# Antibody Fv design against a DUF982 domain-containing protein

The starting design is an antibody Fv that sits across helices and strands of a DUF982 domain-containing protein from Alphaproteobacteria.

Starting design: VH: QITLKESGPTLVKPTQTLTLTCTFSGFSLSTPLVAISWIRQPPGKALEWLASIDWRDTKYYNPSLKSRLTVTKDTSKNQVVLTMTNMDPVDTATYYCARLYFNAMDYWGQGTLVTVSS VL: DIQMTQSPSSLSTSVGDRVTITCRASQDIIDFLAWYQQKPGKAPKLLIYDADVLQSGVASRFSGSGSGTDFTFTISSLQPEDVATYFCQQLKSDPLTFGQGTKLEIK

Target: MRKLPKPTEQELREGPQAVSFLIANGNARQSCILQTSFPTKVQAQRYLLTNWPAVEKMARDALATGAVEDGQIKLVMP

Folding the sequences together gives this model.
Amino acid sequence: MRKLPKPTEQELREGPQAVSFLIANGNARQSCILQTSFPTKVQAQRYLLTNWPAVEKMARDALATGAVEDGQIKLVMP
Amino acid sequence: QITLKESGPTLVKPTQTLTLTCTFSGFSLSTPLVAISWIRQPPGKALEWLASIDWRDTKYYNPSLKSRLTVTKDTSKNQVVLTMTNMDPVDTATYYCARLYFNAMDYWGQGTLVTVSS
Amino acid sequence: DIQMTQSPSSLSTSVGDRVTITCRASQDIIDFLAWYQQKPGKAPKLLIYDADVLQSGVASRFSGSGSGTDFTFTISSLQPEDVATYFCQQLKSDPLTFGQGTKLEIK
């Protein structure tokens, strides 16, 4: 069984972790952030990578509706 | 075991076209969010990103060099090819290919020195 | 284009010392920043990504911090094998750009 990473002290103070990523928008890139329920950044990244088709769809849907706040698409883990 | 290796000529004359091949193993360019990037480093100078090609066949080029660069892939052969036209002595550098995965270049080839001179 | 400026350009210090290198981006790059180690004649090796996440298999004495435009790379206790040049890289927008490097030596 794979060991789960333990949160750093900073991660414990910050609470559940988010992960930043980019999607292509023509010749530009659109920054995105996915808020997760995971206590470590490594776990949050693993969720993103494992669930990429769904996360990408959420980001693309948000881009299509112009749901950009402070230059980022902000998503919450479903 | 993830590896990348650059191959191609080490000496090129001015005005000639350089063709470099990146052969990699231990991962597939079909995997979401994976890209292969080309980077060069002139002797004693900073790294310069040249181009990337990702899992969807999207091609990204450094705007300062875009007219001279072409990047292509053959996913079944685990190869990416960079072509750079009109080579000049200032293009003398070590050329690297690297895997761009998620938000970093996590594995690099050993690099190949390309010298451009008469 | 996003310019990455490192400080200092070179650094000479003793085994066991704490080393700090800074990297400033000319525009906001959020946390899309990586740190690499490069030894003479070798390819860069990834140490830190997303500003503060340690790459798997990298020693825990290496760390990163920062967001936005100001980033810090730290070696908590310098080891002899850490003699190298260190680079930051922004990955937020094309062209992807690298800092000019910091050459680290031991006194």

H: and L: mark the antibody's heavy and light chains, unprefixed residues are the target's, and numbering is sequential along each chain. On the helices, H:Pro32 and H:Leu33 rest against Trp52, H:Tyr101 against Leu49, and H:Phe102 against Gln45 and Leu48. On the strands, L:Phe32 covers Ser20, Phe21 and Leu22. Salt bridges join H:Arg56 to Glu56, L:Asp52 to Lys41, and L:Asp94 to Arg29.

None of these antibodies has been made or assayed; all structures and outcomes are computed. Each step edits the baseline, the best design so far.

Step 1. H:L33D + L:D31L is predicted to bind far worse. In the baseline, H:Leu33 lies against Trp52 and L:Asp31 hydrogen-bonds to Ser20. The variant cannot be placed reliably, but exchanging a hydrophobic contact for a charge while removing a hydrogen-bonding group is plausibly costly.

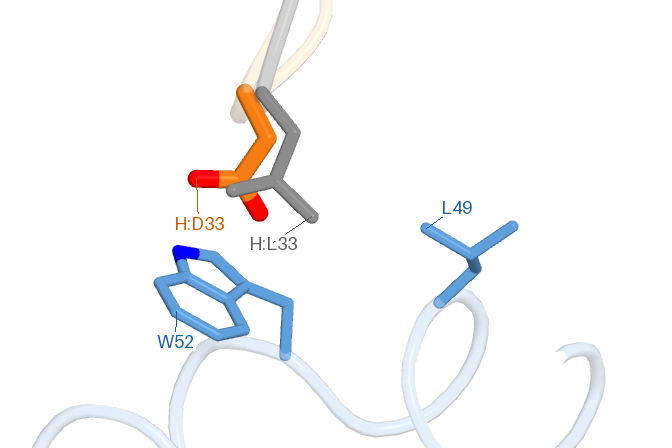
H:L33D laid onto the earlier pose, with the old side chain gray, the new one orange, and target Leu49 and Trp52 blue. Each close-up shows one of several predicted models, with close polar atoms joined by dashes; only those that persist from model to model count as bonds in the text.

Step 2. H:L33W + L:F32L is predicted to destabilize the complex severely. No dependable binding position emerges. Tryptophan may crowd Trp52, or leucine may cover Ser20 through Leu22 less well than a ring.

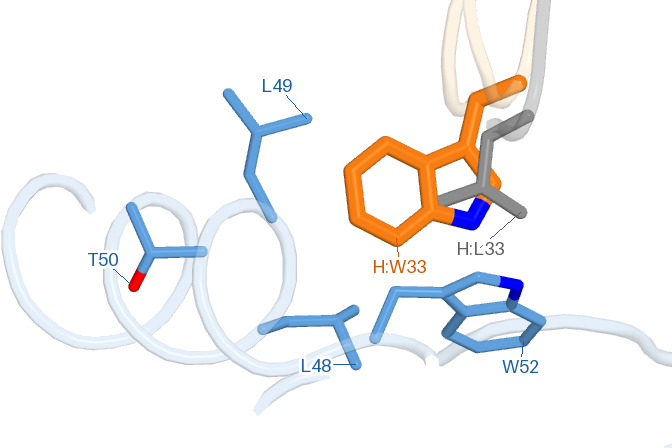
H:L33W with target Leu48, Leu49 and Trp52.

Step 3. L:D31T + L:F32Y raises predicted affinity and becomes the baseline. L:Thr31 gives up the Ser20 hydrogen bond. L:Tyr32 keeps the ring's contacts and adds hydrogen bonds to Ser31 and the Phe21 backbone, while H:Trp55 meets Trp52. The hydroxyl probably suits these polar strand groups, though neither edit is tested alone.

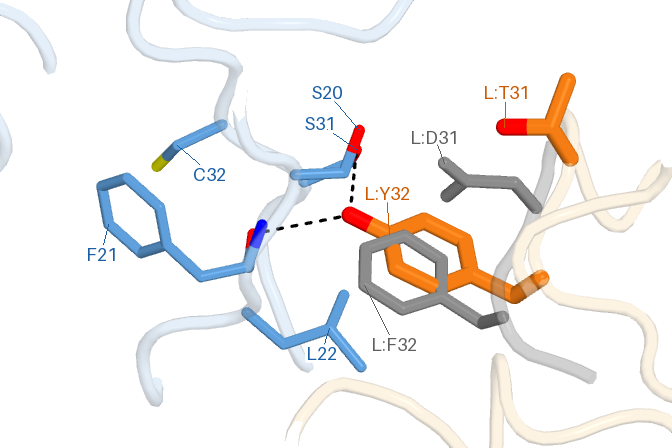
L:F32Y and L:D31T with target Ser20, Phe21, Leu22 and Ser31.

Step 4. H:Y60D + L:I30T + L:K92G is predicted to be very damaging. Beforehand, H:Tyr60 leans on Arg29, L:Ile30 meets Gln72, and L:Lys92 grazes Leu22 and Arg29. The smaller replacements may sacrifice packing, but the variant's placement is too uncertain to tell.

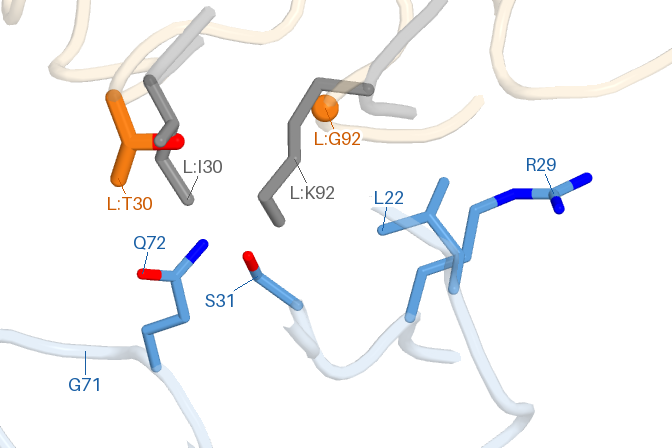
L:I30T and L:K92G with target Leu22, Arg29 and Gln72.

Step 5. H:Y101F + H:F102L + L:D52N is predicted to be advantageous and is carried forward. H:Phe101 stays on Leu49, and H:Leu102 keeps Gln45 but releases Val19. H:Trp55 and H:Tyr60 also lose packing. L:Asp52, by now close to Glu14, becomes a neutral residue that skims Gln10, so relief of charge repulsion may contribute.

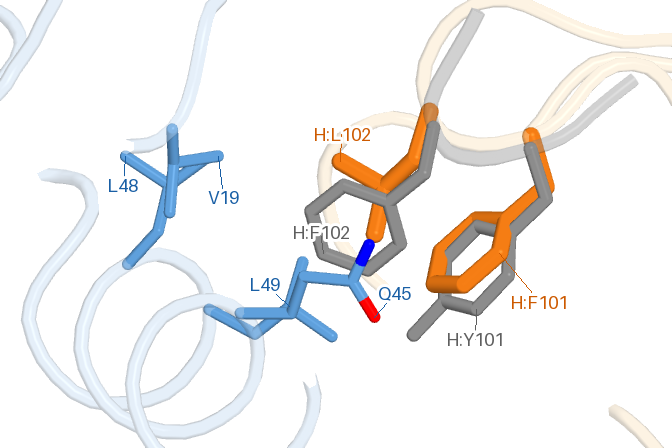
H:F102L and H:Y101F with target Val19, Gln45, Leu48 and Leu49.

Step 6. With H:P32V + H:L102S, predicted affinity is lower. H:Val32 keeps the Trp52 contact, while H:Ser102 replaces packing against Gln45 with a hydrogen bond. That bond, which competes with water, may not repay the loss of leucine's bulk.

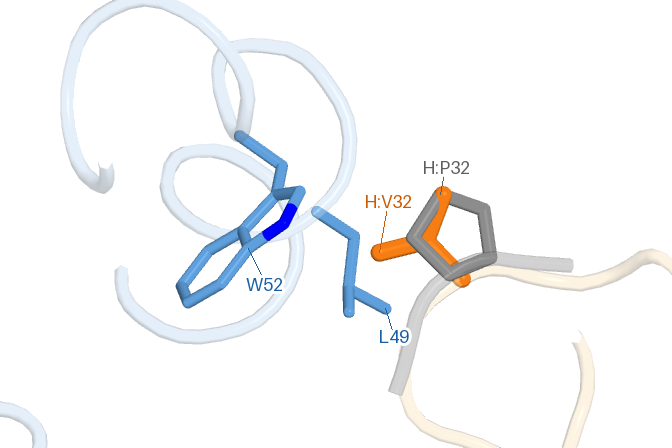
H:P32V with target Leu49 and Trp52.

Step 7. H:L33Y + L:D94W is predicted to be tolerated without gain, so the baseline stays. H:Tyr33 keeps Trp52 but trades Leu48 and Leu49 for Phe21 and a hydrogen bond to the Leu22 backbone. L:Trp94 lies against Arg29 in place of the salt bridge, and L:Leu91 and L:Lys92 gain hydrogen bonds to that residue. Gains and losses seem to cancel.

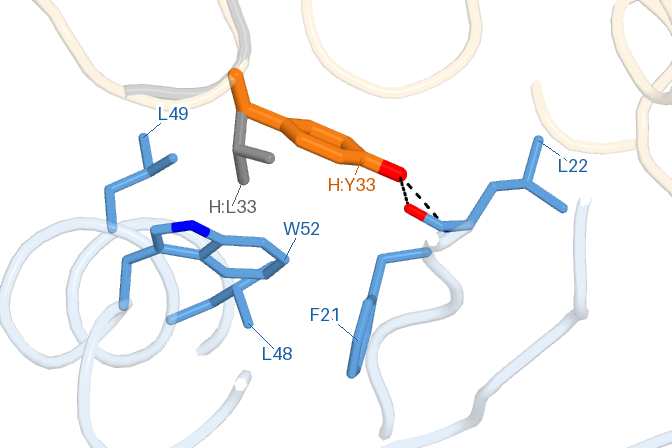
H:L33Y with target Phe21, Leu22, Leu48, Leu49 and Trp52.

Step 8. H:F101Y + H:L102V is predicted to be very harmful. H:Tyr101 still meets Leu49, and H:Val102 touches Phe21 as well as Gln45. However, the antibody shifts, parting H:Leu33 from Leu49 and breaking hydrogen bonds from L:Tyr32 to Ser31 and L:Tyr49 to Gln45. The shorter, beta-branched valine may fit only at its neighbours' expense.

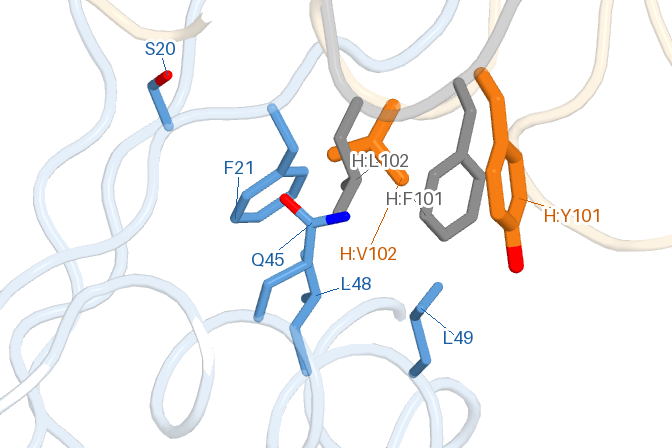
H:L102V and H:F101Y with target Phe21, Gln45 and Leu49.

Step 9. L:I30Q + L:Y49L is predicted to bind worse. L:Gln30 leaves Gln72 to hydrogen-bond with Ser31, and L:Leu49 cannot supply tyrosine's hydrogen bond to Gln45. H:Arg56 also approaches the similarly charged Arg60, a possible further cost.

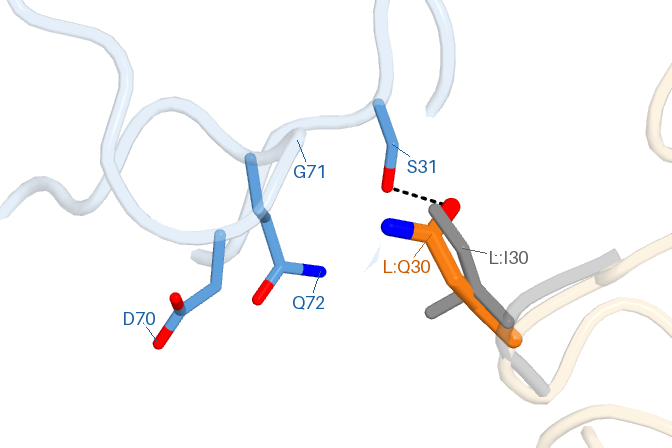
L:I30Q with target Ser31 and Gln72.

Step 10. For H:R56W + L:Y32E, predicted affinity is much lower. H:Trp56 loses the Glu56 salt bridge and finds no lasting partner. L:Glu32 still bonds to Ser31 but lets go of Ser20 and Phe21, suggesting that a polar tip cannot replace the ring. L:Tyr49 also loses its bond to Gln45.

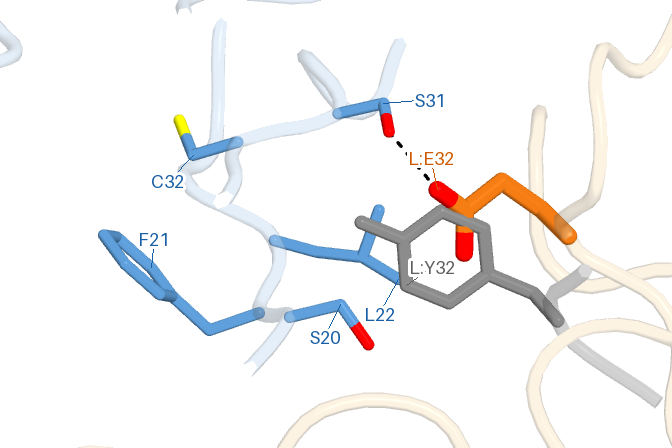
L:Y32E with target Ser20, Phe21, Leu22 and Ser31.

Step 11. H:Y60L + L:Y32G + L:Y49F is predicted to destabilize the complex. L:Gly32 abandons the strands, L:Phe49 loses the Gln45 hydrogen bond, and the antibody moves. H:Leu60 settles along Asn27, Ala28 and Arg29, apparently too little compensation.

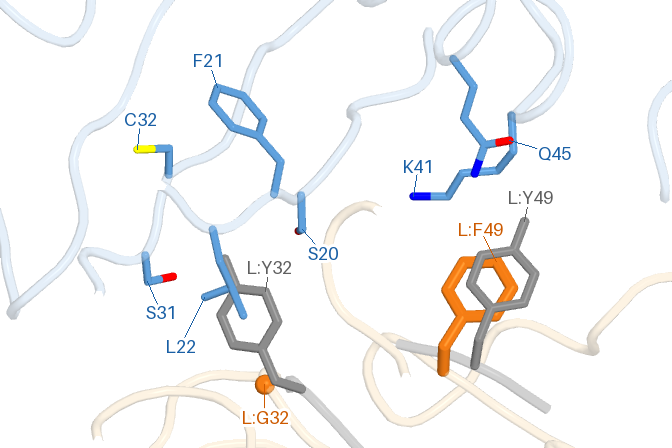
L:Y32G and L:Y49F with target Phe21, Leu22, Ser31 and Gln45.

Step 12. H:R56K + H:Y60F + L:K92R is predicted to bind much worse, although each edit is conservative. H:Lys56 retains the Glu56 salt bridge, H:Phe60 engages Arg29 more fully, and L:Arg92 remains peripheral. The contacts do not explain this result.

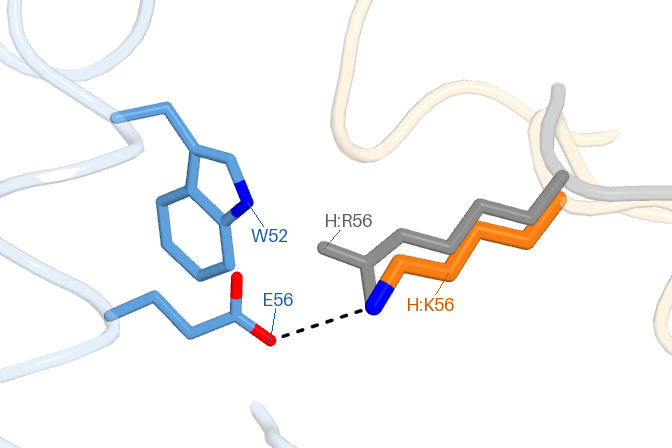
H:R56K with target Trp52 and Glu56.

Step 13. H:P32V + L:D94N is predicted to stabilize the complex and joins the baseline. Valine, like proline, sits against Trp52. L:Asn94 surrenders the Arg29 salt bridge, while L:Lys92 gains a hydrogen bond to that residue's backbone, perhaps a favorable exchange. H:P32V also appears in step 6, which points to H:L102S as the likelier problem there.

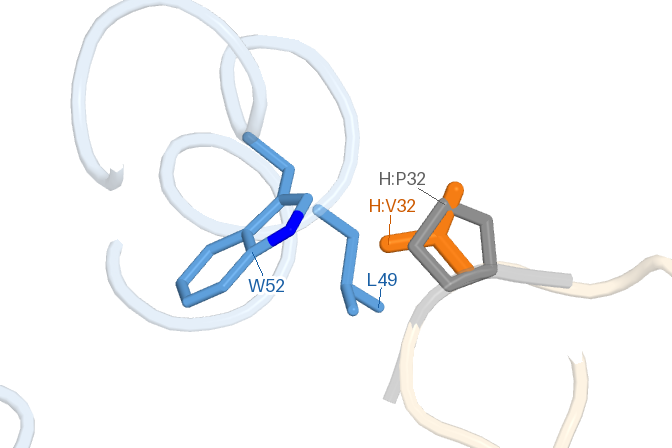
H:P32V with target Leu49 and Trp52.

Step 14. H:L33G + L:N52D + L:N94D is predicted to be highly damaging. Glycine removes the packing against Leu48, Leu49 and Trp52, and the antibody shifts. L:Asp52 only brushes Gln10; L:Asp94 regains the Arg29 salt bridge as L:Lys92 loses its bond to the Arg29 backbone. Uncovering the hydrophobic patch is a likely cost.

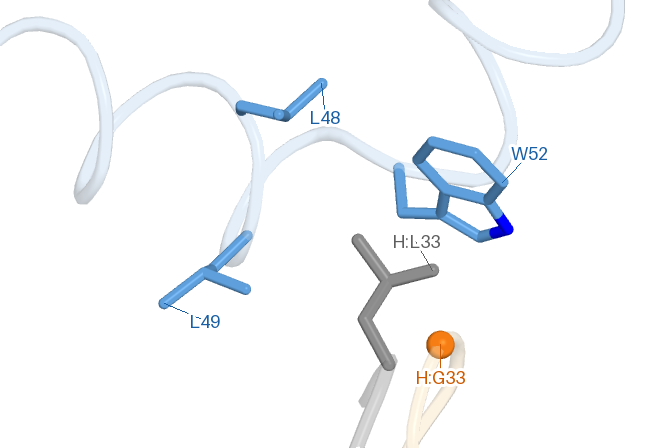
H:L33G with target Leu48, Leu49 and Trp52.

Step 15. H:V32S + L:N52D lowers predicted affinity. H:Ser32 still touches Trp52 but offers less nonpolar surface, and L:Asp52 puts a negative charge near Glu14 again. Either could account for the decline.

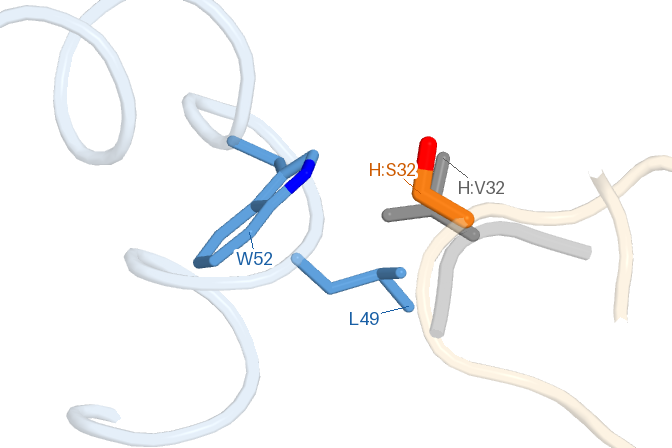
H:V32S with target Leu49 and Trp52.

Step 16. H:R56N + L:S93Y is predicted to be harmful. The short, neutral H:Asn56 loses the Glu56 salt bridge. L:Tyr93 hardly reaches Arg29, like the serine before it, and neighbouring L:Lys92 loses its hold on Leu22 and the Arg29 backbone.

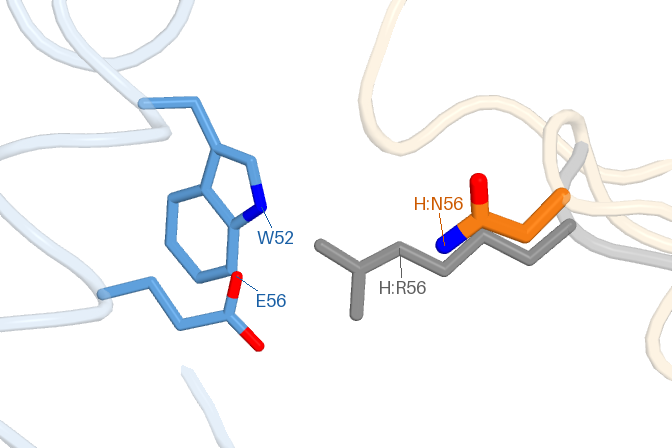
H:R56N with target Trp52 and Glu56.

Step 17. With H:R56Y + L:Y32F, predicted affinity is far lower. H:Tyr56 makes only glancing contact with Trp52 and Glu56 in place of the salt bridge. L:Phe32 preserves the ring's packing but not the hydrogen bonds to Phe21 and Ser31. The lost polar contacts probably matter, though their shares cannot be separated.

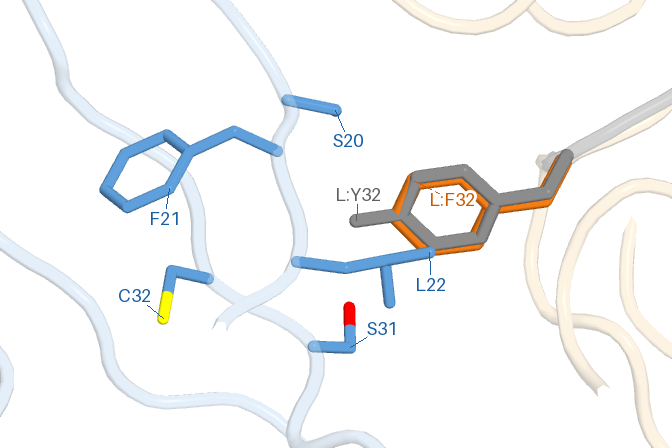
L:Y32F with target Ser20, Phe21, Leu22 and Ser31.

The best design overall comes from step 13 and carries H:P32V + H:Y101F + H:F102L + L:D31T + L:F32Y + L:D52N + L:D94N. It is predicted to bind far better than the start, with a confidently modelled interface.

Final design: VH: QITLKESGPTLVKPTQTLTLTCTFSGFSLSTVLVAISWIRQPPGKALEWLASIDWRDTKYYNPSLKSRLTVTKDTSKNQVVLTMTNMDPVDTATYYCARLFLNAMDYWGQGTLVTVSS VL: DIQMTQSPSSLSTSVGDRVTITCRASQDIITYLAWYQQKPGKAPKLLIYDANVLQSGVASRFSGSGSGTDFTFTISSLQPEDVATYFCQQLKSNPLTFGQGTKLEIK

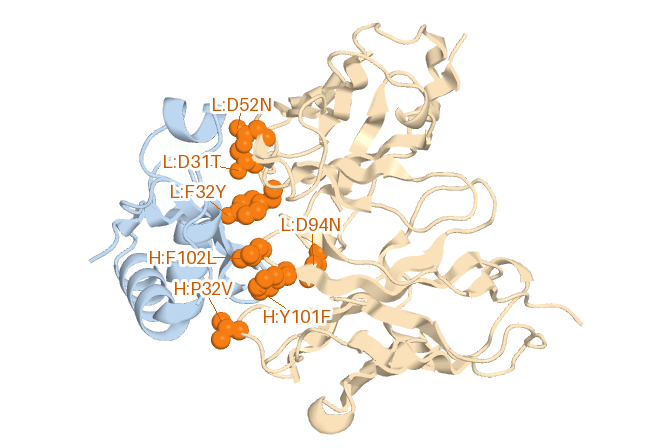
The whole final complex, with the target pale blue, the binder pale orange and side chains that differ from the start as orange spheres.

Because edits come in groups, the target's preferences at single positions are inferences. Over the helical patch of Leu48, Leu49 and Trp52, the predictions favor hydrophobic cover from H:Val32, H:Leu33 and H:Phe101, with H:Leu102 against Gln45. On the strands they favor L:Tyr32, whose ring packs while its hydroxyl offers hydrogen bonds. Around these, they favor L:Tyr49 bonding to Gln45, H:Arg56 pairing with Glu56, and the neutral L:Asn52 and L:Asn94.

The predictions disfavor designs that put glycine or a charge in place of H:Leu33, shrink H:Leu102, replace H:Arg56, strip the ring or hydroxyl from L:Tyr32 or L:Tyr49, or bring an acid near Glu14. A salt bridge to Arg29 appears dispensable, and new contacts seldom appear to repay the loss of these central ones.